Side chains at a nanobody's interface with a cyclic nucleotide-binding protein

A tyrosine in the first helix of the target, a cyclic nucleotide-binding domain-containing protein from Bacteroidota, sits between the starting nanobody's CDR2 and CDR3 loops. All structures and outcomes here come from computational prediction and may not match real binding.

Target: MTELQEYIGNYFGITREDMNQVSALFIEEHLPKGDFYIQSGQHCDKLSFVKEGFIRVFAHTEQKEVTQWISTKGYFITDLNSFIFQQKARWEMQAISDCTLYTIHKENYKLLNNLVPNWAEMEKRFIAACFVTLEDRVFKHLSLNAEDRYQQLFEQNKELFNQVPLQYLASMLGMSPETFSRIRSKKSS

Starting nanobody: QVQLQESGGGLVQAGGSLRLTCALSERTFGIFNMGWFRQPPGKEREFVASLNTVFGTTHYTDSVKGRFTISRDNAENTLYLQMNSLKTEDTAVYYCAAADGLGPVRFIPNLYWGQGTQVTVSS

Predicted structure:
């Protein structure tokens, strides 16, 4: 079983019998540092698993960029509003390191409905699990203070802190860069 | 917030069996991928087994296939590792791990970890 096939199995529940046909629909692609996976206002016609690297998901307000998430190895990336509902993408998604992705384009993704028995049920479960994950993230933002949010991210992913500029991390944690730096200084002593 | 506590380790003769238990604390929302890792003496932590609870999908490292079984109690917030036909090479500290979301525990860098439970297999 390849790495790609393990991603497909975990995210979509696809069995060994279907796996060779499904995995053949994915391509490996590179996204150089600074390049965009998708930009706001474009149509996103792909979904990708991150094999390596970091991709920042963000949007602009009048005053600043707001980092919603940083996707990395083991996670997926797409703009679901655009990919599923064919609306214009609402997010900027930019590589902040060189990235390698396993990508399925929408025209091939649609074939899954014919290739995979019960695909509609599998896709429903995938989306439901993503929603539950988002609910938990919202709850943590509402219930934890800034120091606890910092500590949780640091313990979970030290590599992120080493490779991502602090302003993006601070934004993702819902705090100012000043607050982030103060907490970092306190913990490093 | 997510806390994992392993139990069930101990000393066992080669050829014997053990069942490891991992209890997840309250507020386990968004935890669909769980697994077991082990750290043999003087070696790095290595993958043993994983379970995706959305689809029931399991994966095993080759050295434990057919001997170990990962499972979950649907009524309890508990993950199990049934270890049969134990070998001295299975001696390690065993860790329960959980991934946030649907990503495979083998490749997710930011896992929640338990404290570990010692398994010692004597010849």
């Amino acid at each position: 079983m390849t790495e790609l096939q393990e991603y497909i199995g975990n995210y979509f529940g696809i069995t060994r019998e279907d796996m060779n046909q499904v995995s053949a629909l994915f391509i490996e692609e590179h996204l150089p540092k600074g390049d965009f996976y998708i930009q706001s206002g474009q149509h996103c016609d792909k979904l990708s698993f991150v094999k390596e690297g970091f991709i920042r998901v963000f949007a602009h307000t009048e005053q600043k960029e707001v980092t919603q998430w940083i996707s990395t190895k083991g996670y997926f990336i797409t703009d679901l509003n655009s990919f599923i509902f064919q609306q214009k993408a609402r997010w900027e998604m930019q590589a902040i390191s060189d990235c390698t992705l396993y990508t399925i384009h929408k025209e091939n993704y649609k074939l899954l409905n014919n290739l995979v028995p019960n695909w509609a049920e599998m896709e429903k479960r995938f989306i439901a699990a993503c929603f539950v994950t988002l609910e938990d993230r919202v709850f943590k933002h509402l219930s934890l203070n800034a120091e606890d949010r910092y500590q949780q991210l640091f313990e979970q992913n030290k590599e992120l802190f080493n490779q991502v500029p602090l302003q993006y991390l601070a934004s993702m944690l819902g705090m100012s860069p000043e607050t982030f730096s103060r907490i970092r200084s306190k913990k490093s002593s | 917030q997510v806390q994992l506590q392993e139990s069930g380790g101990g000393l066992v003769q080669a050829g014997g069996s053990l069942r490891l238990t991992c209890a997840l604390s309250e507020r386990t929302f968004g935890i669909f991928n769980m697994g077991w890792f082990r750290q043999p003496p003087g070696k790095e932590r290595e993958f043993v087994a994983s379970l995706n609870t959305v689809f029931g999908t399991t994966h095993y490292t080759d050295s434990v296939k057919g001997r170990f079984t990962i499972s979950r109690d649907n009524a309890e917030n508990t993950l199990y590792l049934q270890m049969n036909s134990l070998k001295t090479e299975d001696t390690a500290v065993y860790y329960c791990a959980a991934a946030d979301g649907l990503g495979p525990v083998r490749f997710i860098p930011n896992l929640y970890w338990g404290q570990g439970t010692q398994v010692t297999v004597s010849s």

Numbering runs sequentially along each chain, with no antibody scheme. Edited residues belong to the binder, and the residues they touch belong to the target. Each candidate is built on and compared with the running best, initially the starting nanobody.

1. Asn33Arg + Thr57Ser. Asn33 in CDR1 grazes target Asn10, while Thr57 in CDR2 brushes Gly9 and Gly13. The pair is predicted to be harmless but no improvement, so the start remains the running best. Arg33 hydrogen-bonds to Asn10, including its backbone, and Ser57 has no steady contact. Gains and losses may cancel.

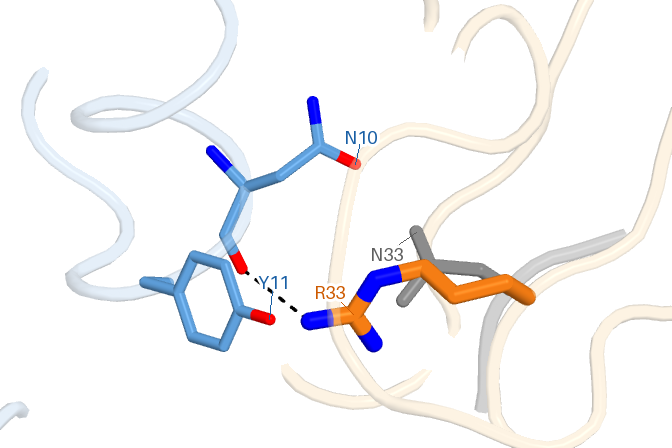
Asn33Arg beside target Asn10 and Tyr11, with the old side chain gray, the new one orange and the target's residues blue. Here and below, any dashes link polar atoms that lie close in one sampled model; only those that persist from model to model count as bonds in the text.

2. Phe32Asp + Gly101Leu. Phe32 in CDR1 rests on target Ala129 and Val132, and Gly101 in CDR3 just reaches Thr133. These edits are predicted to be very harmful. The model cannot place the binder reliably. A carboxylate probably suits that nonpolar patch poorly, and leucine may crowd the loop.

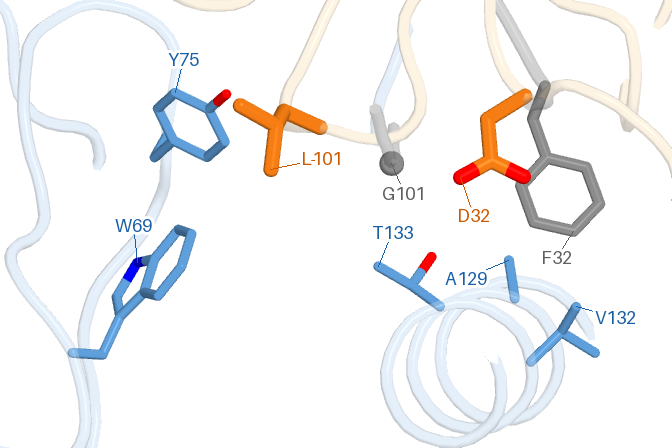
Phe32Asp + Gly101Leu overlaid on the earlier pose, near target Ala129, Val132 and Thr133.

3. Pro104Lys. This CDR3 proline lies against target Tyr7 and Asn10. Lysine is predicted to be harmful. It touches Glu6 and Asn10 but loses Tyr7 and forms no salt bridge, which suggests that nonpolar packing matters more here than charge.

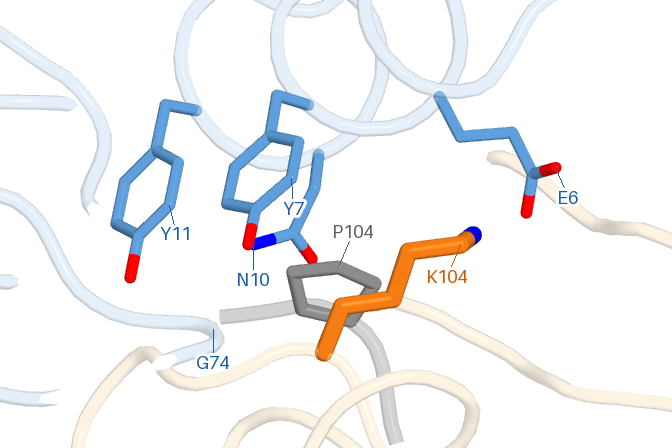
Pro104Lys among target Glu6, Tyr7, Asn10 and Tyr11.

4. Gly101Ser + Ile108Met. Gly101 skims target Thr133, and Ile108 in CDR3 covers Gly74 and Tyr75. The prediction is that the combination is very harmful. No trustworthy pose emerges. Both candidates replacing Gly101 end this way, hinting that the loop needs glycine's flexibility, though each carries another edit.

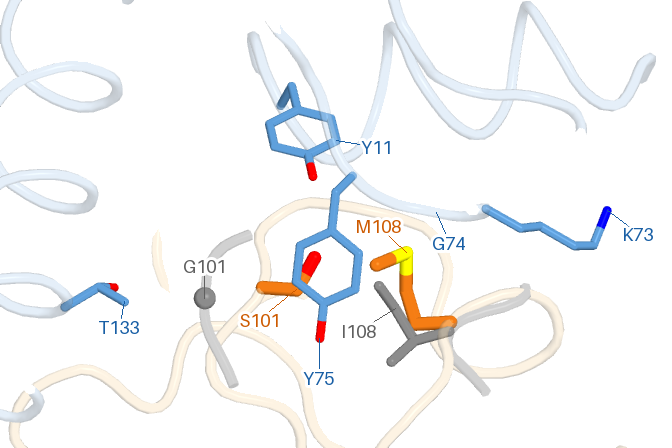
Gly101Ser + Ile108Met superimposed on the earlier pose, with target Gly74, Tyr75 and Thr133.

5. Thr57Asp. Thr57 makes only glancing contact with target Gly9 and Gly13. Aspartate alone is predicted to be very harmful. The binder's placement becomes uncertain. Since serine is tolerated in candidate 1, charge is a plausible cause: backbone carbonyls at the end of a helix make poor neighbors for a carboxylate.

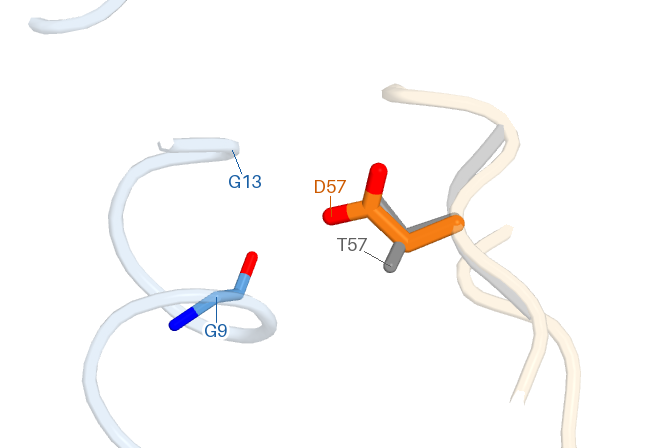
Thr57Asp laid onto the earlier pose, beside target Gly9 and Gly13.

6. Pro104Leu + Phe107Tyr. Pro104 touches target Tyr7 and Asn10, while Phe107 in CDR3 meets Glu3, Glu6, Tyr7 and Lys73. Together the edits are predicted to be helpful, and both enter the running best. Leu104 spreads across Glu6, Tyr7, Asn10 and Tyr11 and makes a backbone-to-backbone hydrogen bond with Gly74, possibly using the amide hydrogen that proline lacks. Tyr107 hydrogen-bonds to Glu6. Either could drive the gain.

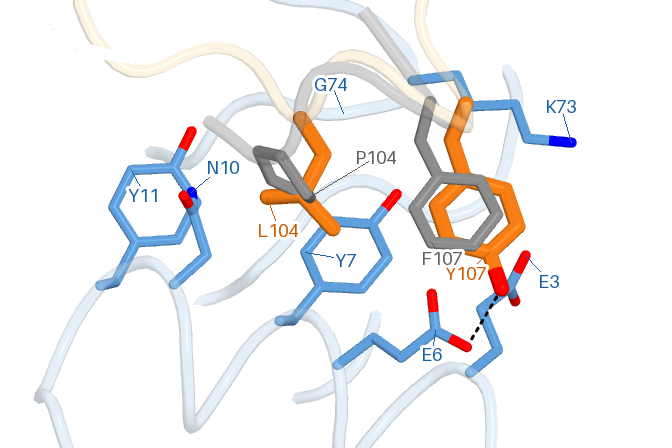
Pro104Leu + Phe107Tyr with target Glu6, Tyr7, Asn10, Tyr11 and Gly74.

7. Ile108Gly + Asn110Asp. Ile108 sits on target Gly74 and Tyr75, and Asn110 in CDR3 lies along Gln156, Asn157 and Lys158. This candidate is predicted to be helpful and becomes the running best. Gly108 only brushes Lys73, but Asp110 hydrogen-bonds to the backbone of Lys158, Glu159 and Leu160. Amides at the start of a helix suit a carboxylate, although glycine may also contribute by letting the loop settle.

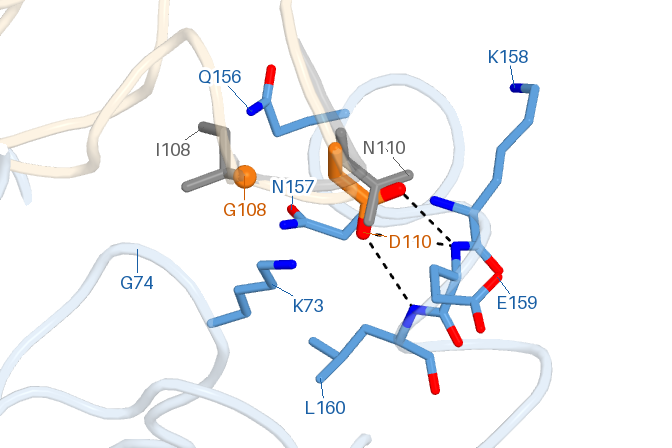
Ile108Gly + Asn110Asp near target Lys73, Gly74 and the stretch from Gln156 to Leu160.

8. Gly103Phe + Leu104Tyr. Gly103 in CDR3 lightly touches target Tyr11, Gly74 and Tyr75, while Leu104 contacts Tyr7, Asn10, Tyr11 and Gly74. The two aromatics are predicted to be harmful. Phe103 reaches Tyr75 and Tyr104 hydrogen-bonds to Glu6, but position 104 loses Tyr11 and its bond to Gly74. The added bulk may displace the loop.

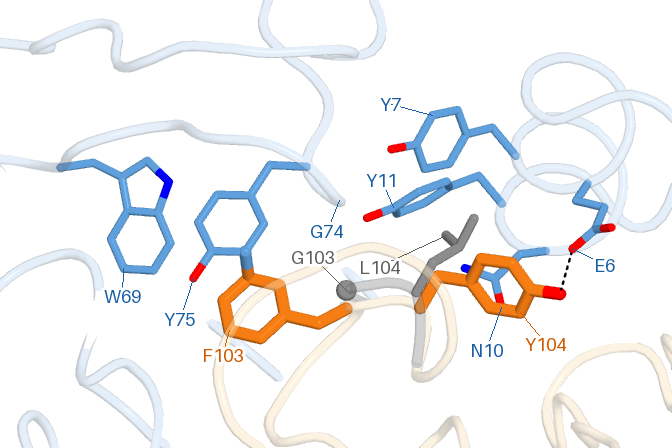
Gly103Phe + Leu104Tyr among target Glu6, Tyr7, Tyr11, Gly74 and Tyr75.

9. Thr57His + Gly103Val. Thr57 now hydrogen-bonds to the backbone of target Gly9, and Gly103 sits near Tyr11, Gly74 and Tyr75. Changing both is predicted to be very harmful. His57 bonds to the Gly13 backbone instead, and Val103 contacts Tyr75. As in candidate 8, binder Asp100 loses its backbone bond to Tyr75, so position 103 may lack room for a side chain.

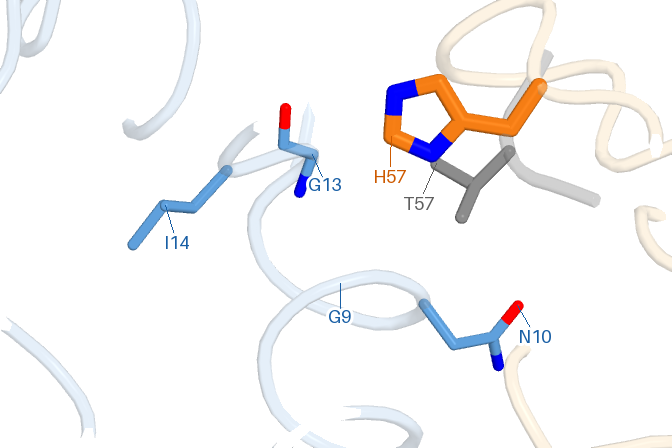
Thr57His beside target Gly9, Asn10 and Gly13.

10. Asn33Phe + Gly108Leu. Asn33 is in slight contact with target Asn10, as is Gly108 with Lys73. Here the edits are predicted to be harmful. Phe33 meets Tyr11 and Leu108 covers Gly74 and Tyr75, while binder Leu102 loses its packing against Tyr11. The new contacts may come at the expense of existing ones.

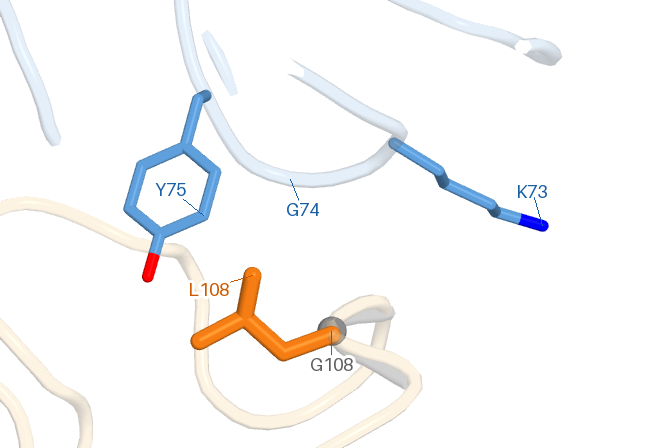
Gly108Leu next to target Lys73, Gly74 and Tyr75.

11. Phe32Leu + Tyr107Phe. Phe32 spans target Ala129 and Val132, while Tyr107 lies against Glu3, Glu6 and Lys73 and hydrogen-bonds to Glu6. Conservative as they are, these swaps are predicted to be very harmful. Leu32 keeps only Ala129, and Phe107 retains the packing without the hydrogen bond. Either loss could be responsible.

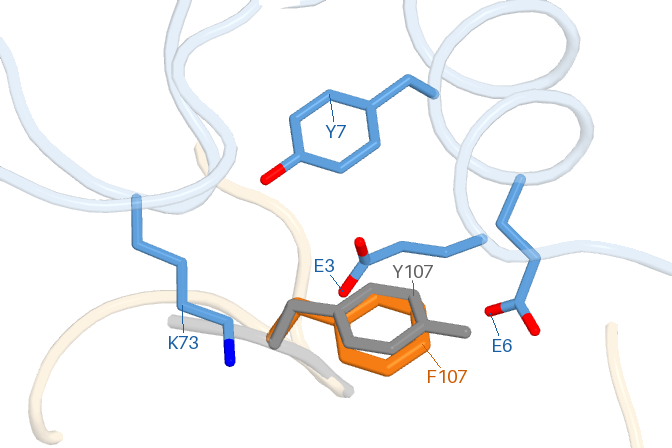
Tyr107Phe with target Glu3, Glu6, Tyr7 and Lys73.

12. Asn52Tyr + Arg106Lys. Asn52 in CDR2 hydrogen-bonds to the backbone of target Asn10, and Arg106 in CDR3 forms a salt bridge with Glu6. The result is predicted to be very harmful. Lys106 preserves the bridge, whereas Tyr52 touches Asn10 without bonding to it. That makes Tyr52 the likelier cause, though neither edit is isolated.

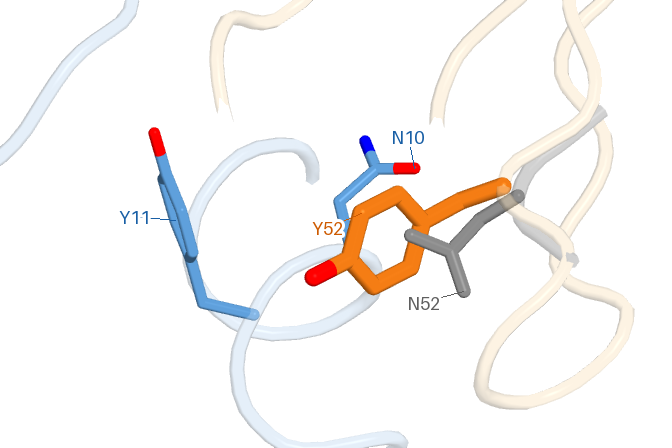
Asn52Tyr beside target Asn10 and Tyr11.

13. Asp100Leu + Leu104Ile. Asp100 in CDR3 bonds through its backbone to target Tyr75 and sits near the like-charged Asp136. Leu104 touches Tyr7, Asn10 and Tyr11 and bonds to Gly74. This pairing is predicted to be very harmful. Leu100 removes the repulsion and reaches Gln156, but Ile104 loses the Gly74 bond. Branching next to the backbone may distort the loop, or Asp100 may help shape it.

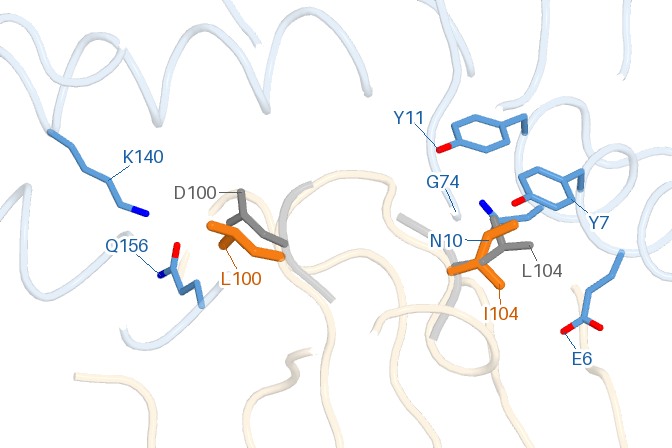
Asp100Leu + Leu104Ile with target Tyr7, Tyr11, Gly74, Lys140 and Gln156.

14. Asn52Met + Val54Gln. Asn52 bonds to the backbone of target Asn10, while Val54 in CDR2 leans on Arg125 and bonds to it through its own backbone. Replacing them is predicted to be harmful. Met52 contacts Asn10 and Tyr11 without a hydrogen bond, and Gln54 keeps its bond but loses the packing. Along with candidate 12, this points to a small polar residue at 52.

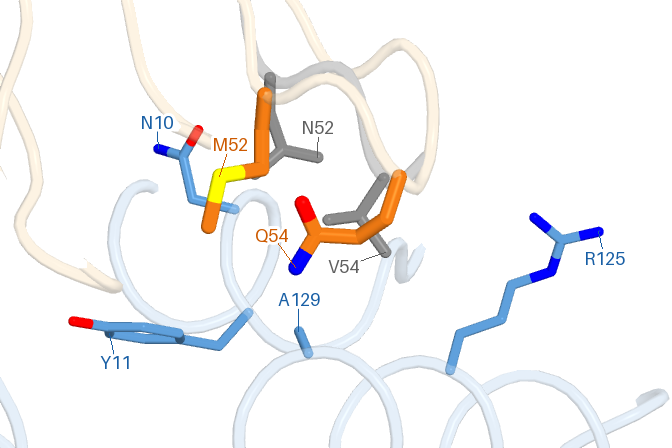
Asn52Met + Val54Gln near target Asn10, Tyr11 and Arg125.

15. Leu104Met + Pro109Trp. Leu104 contacts target Tyr7, Asn10, Tyr11 and Gly74, and Pro109 in CDR3 touches Thr72, Lys73 and Glu159. The model predicts these edits to be harmful. Met104 keeps leucine's contacts, including the Gly74 bond, while Trp109 lies on target Phe54 and Glu159, away from Thr72 and Lys73. The contacts offer no clear explanation, though proline's rigidity may matter.

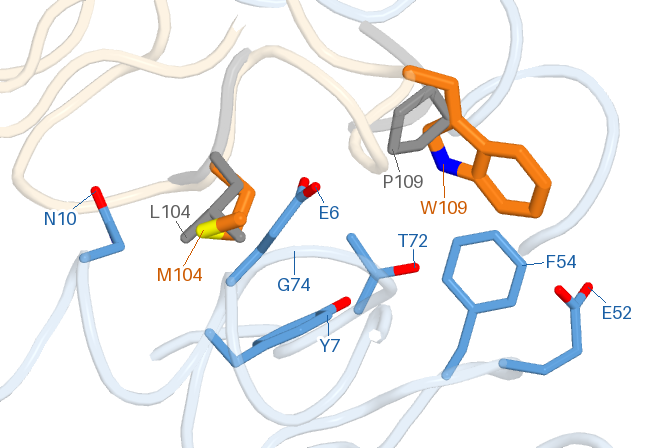
Leu104Met + Pro109Trp with target Tyr7, Asn10, Phe54, Thr72 and Gly74.

16. Gly108Thr. Gly108 makes only faint contact with target Lys73. Threonine is predicted to be helpful and joins the running best. It hydrogen-bonds to the Lys73 backbone and rests against Tyr75. A compact side chain with both a hydroxyl and a methyl probably suits this partly polar strand edge.

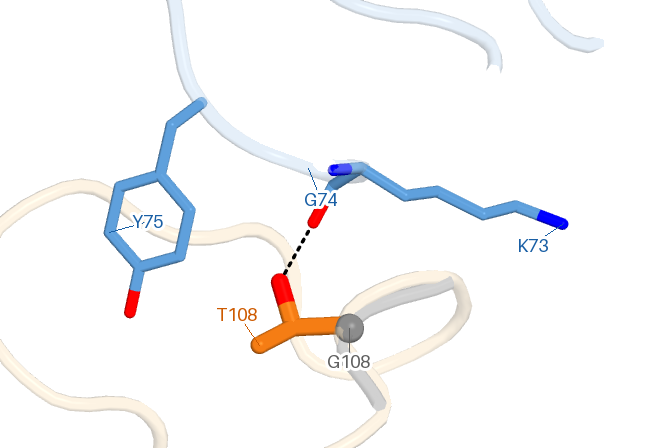
Gly108Thr beside target Lys73, Gly74 and Tyr75.

The overall best is candidate 16, which differs from the start by Pro104Leu + Phe107Tyr + Ile108Thr + Asn110Asp, all in CDR3. It is predicted to be far better than the starting nanobody, with a confidently modelled interface.

Final design: QVQLQESGGGLVQAGGSLRLTCALSERTFGIFNMGWFRQPPGKEREFVASLNTVFGTTHYTDSVKGRFTISRDNAENTLYLQMNSLKTEDTAVYYCAAADGLGLVRYTPDLYWGQGTQVTVSS

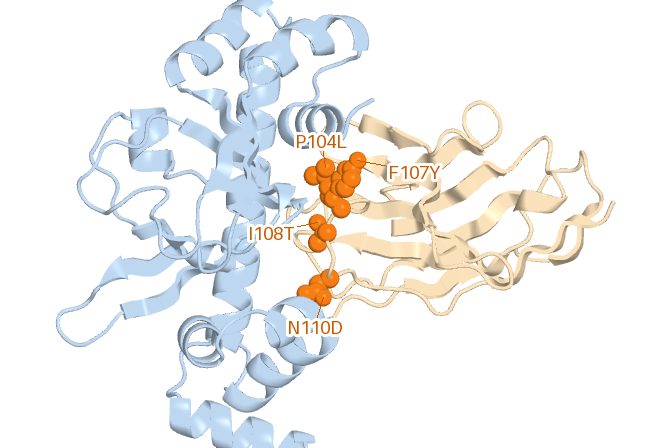
The whole final complex, with the target pale blue, the binder pale orange and side chains that differ from the start as orange spheres.

For this target, the predictions favor nonpolar packing flanked by hydrogen bonds to the target's backbone. Binder Phe55, Leu102 and Leu104 surround target Tyr11, and binder Phe32 covers Ala129 and Val132, although Phe55 and Leu102 are never varied. Target Glu6 pairs with a positive charge at binder position 106 and a tyrosine at 107. Small polar side chains suit the exposed backbone: binder Asn52 at Asn10, Thr57 at Gly9, Thr108 at Lys73, and Asp110 at Lys158 through Leu160.

The clearest things to avoid, each tested alone, are aspartate at binder position 57 and lysine at 104. Paired edits also argue, less directly, against replacing Gly101, Gly103 or Pro109, shrinking Phe32, or putting a bulky residue at 52.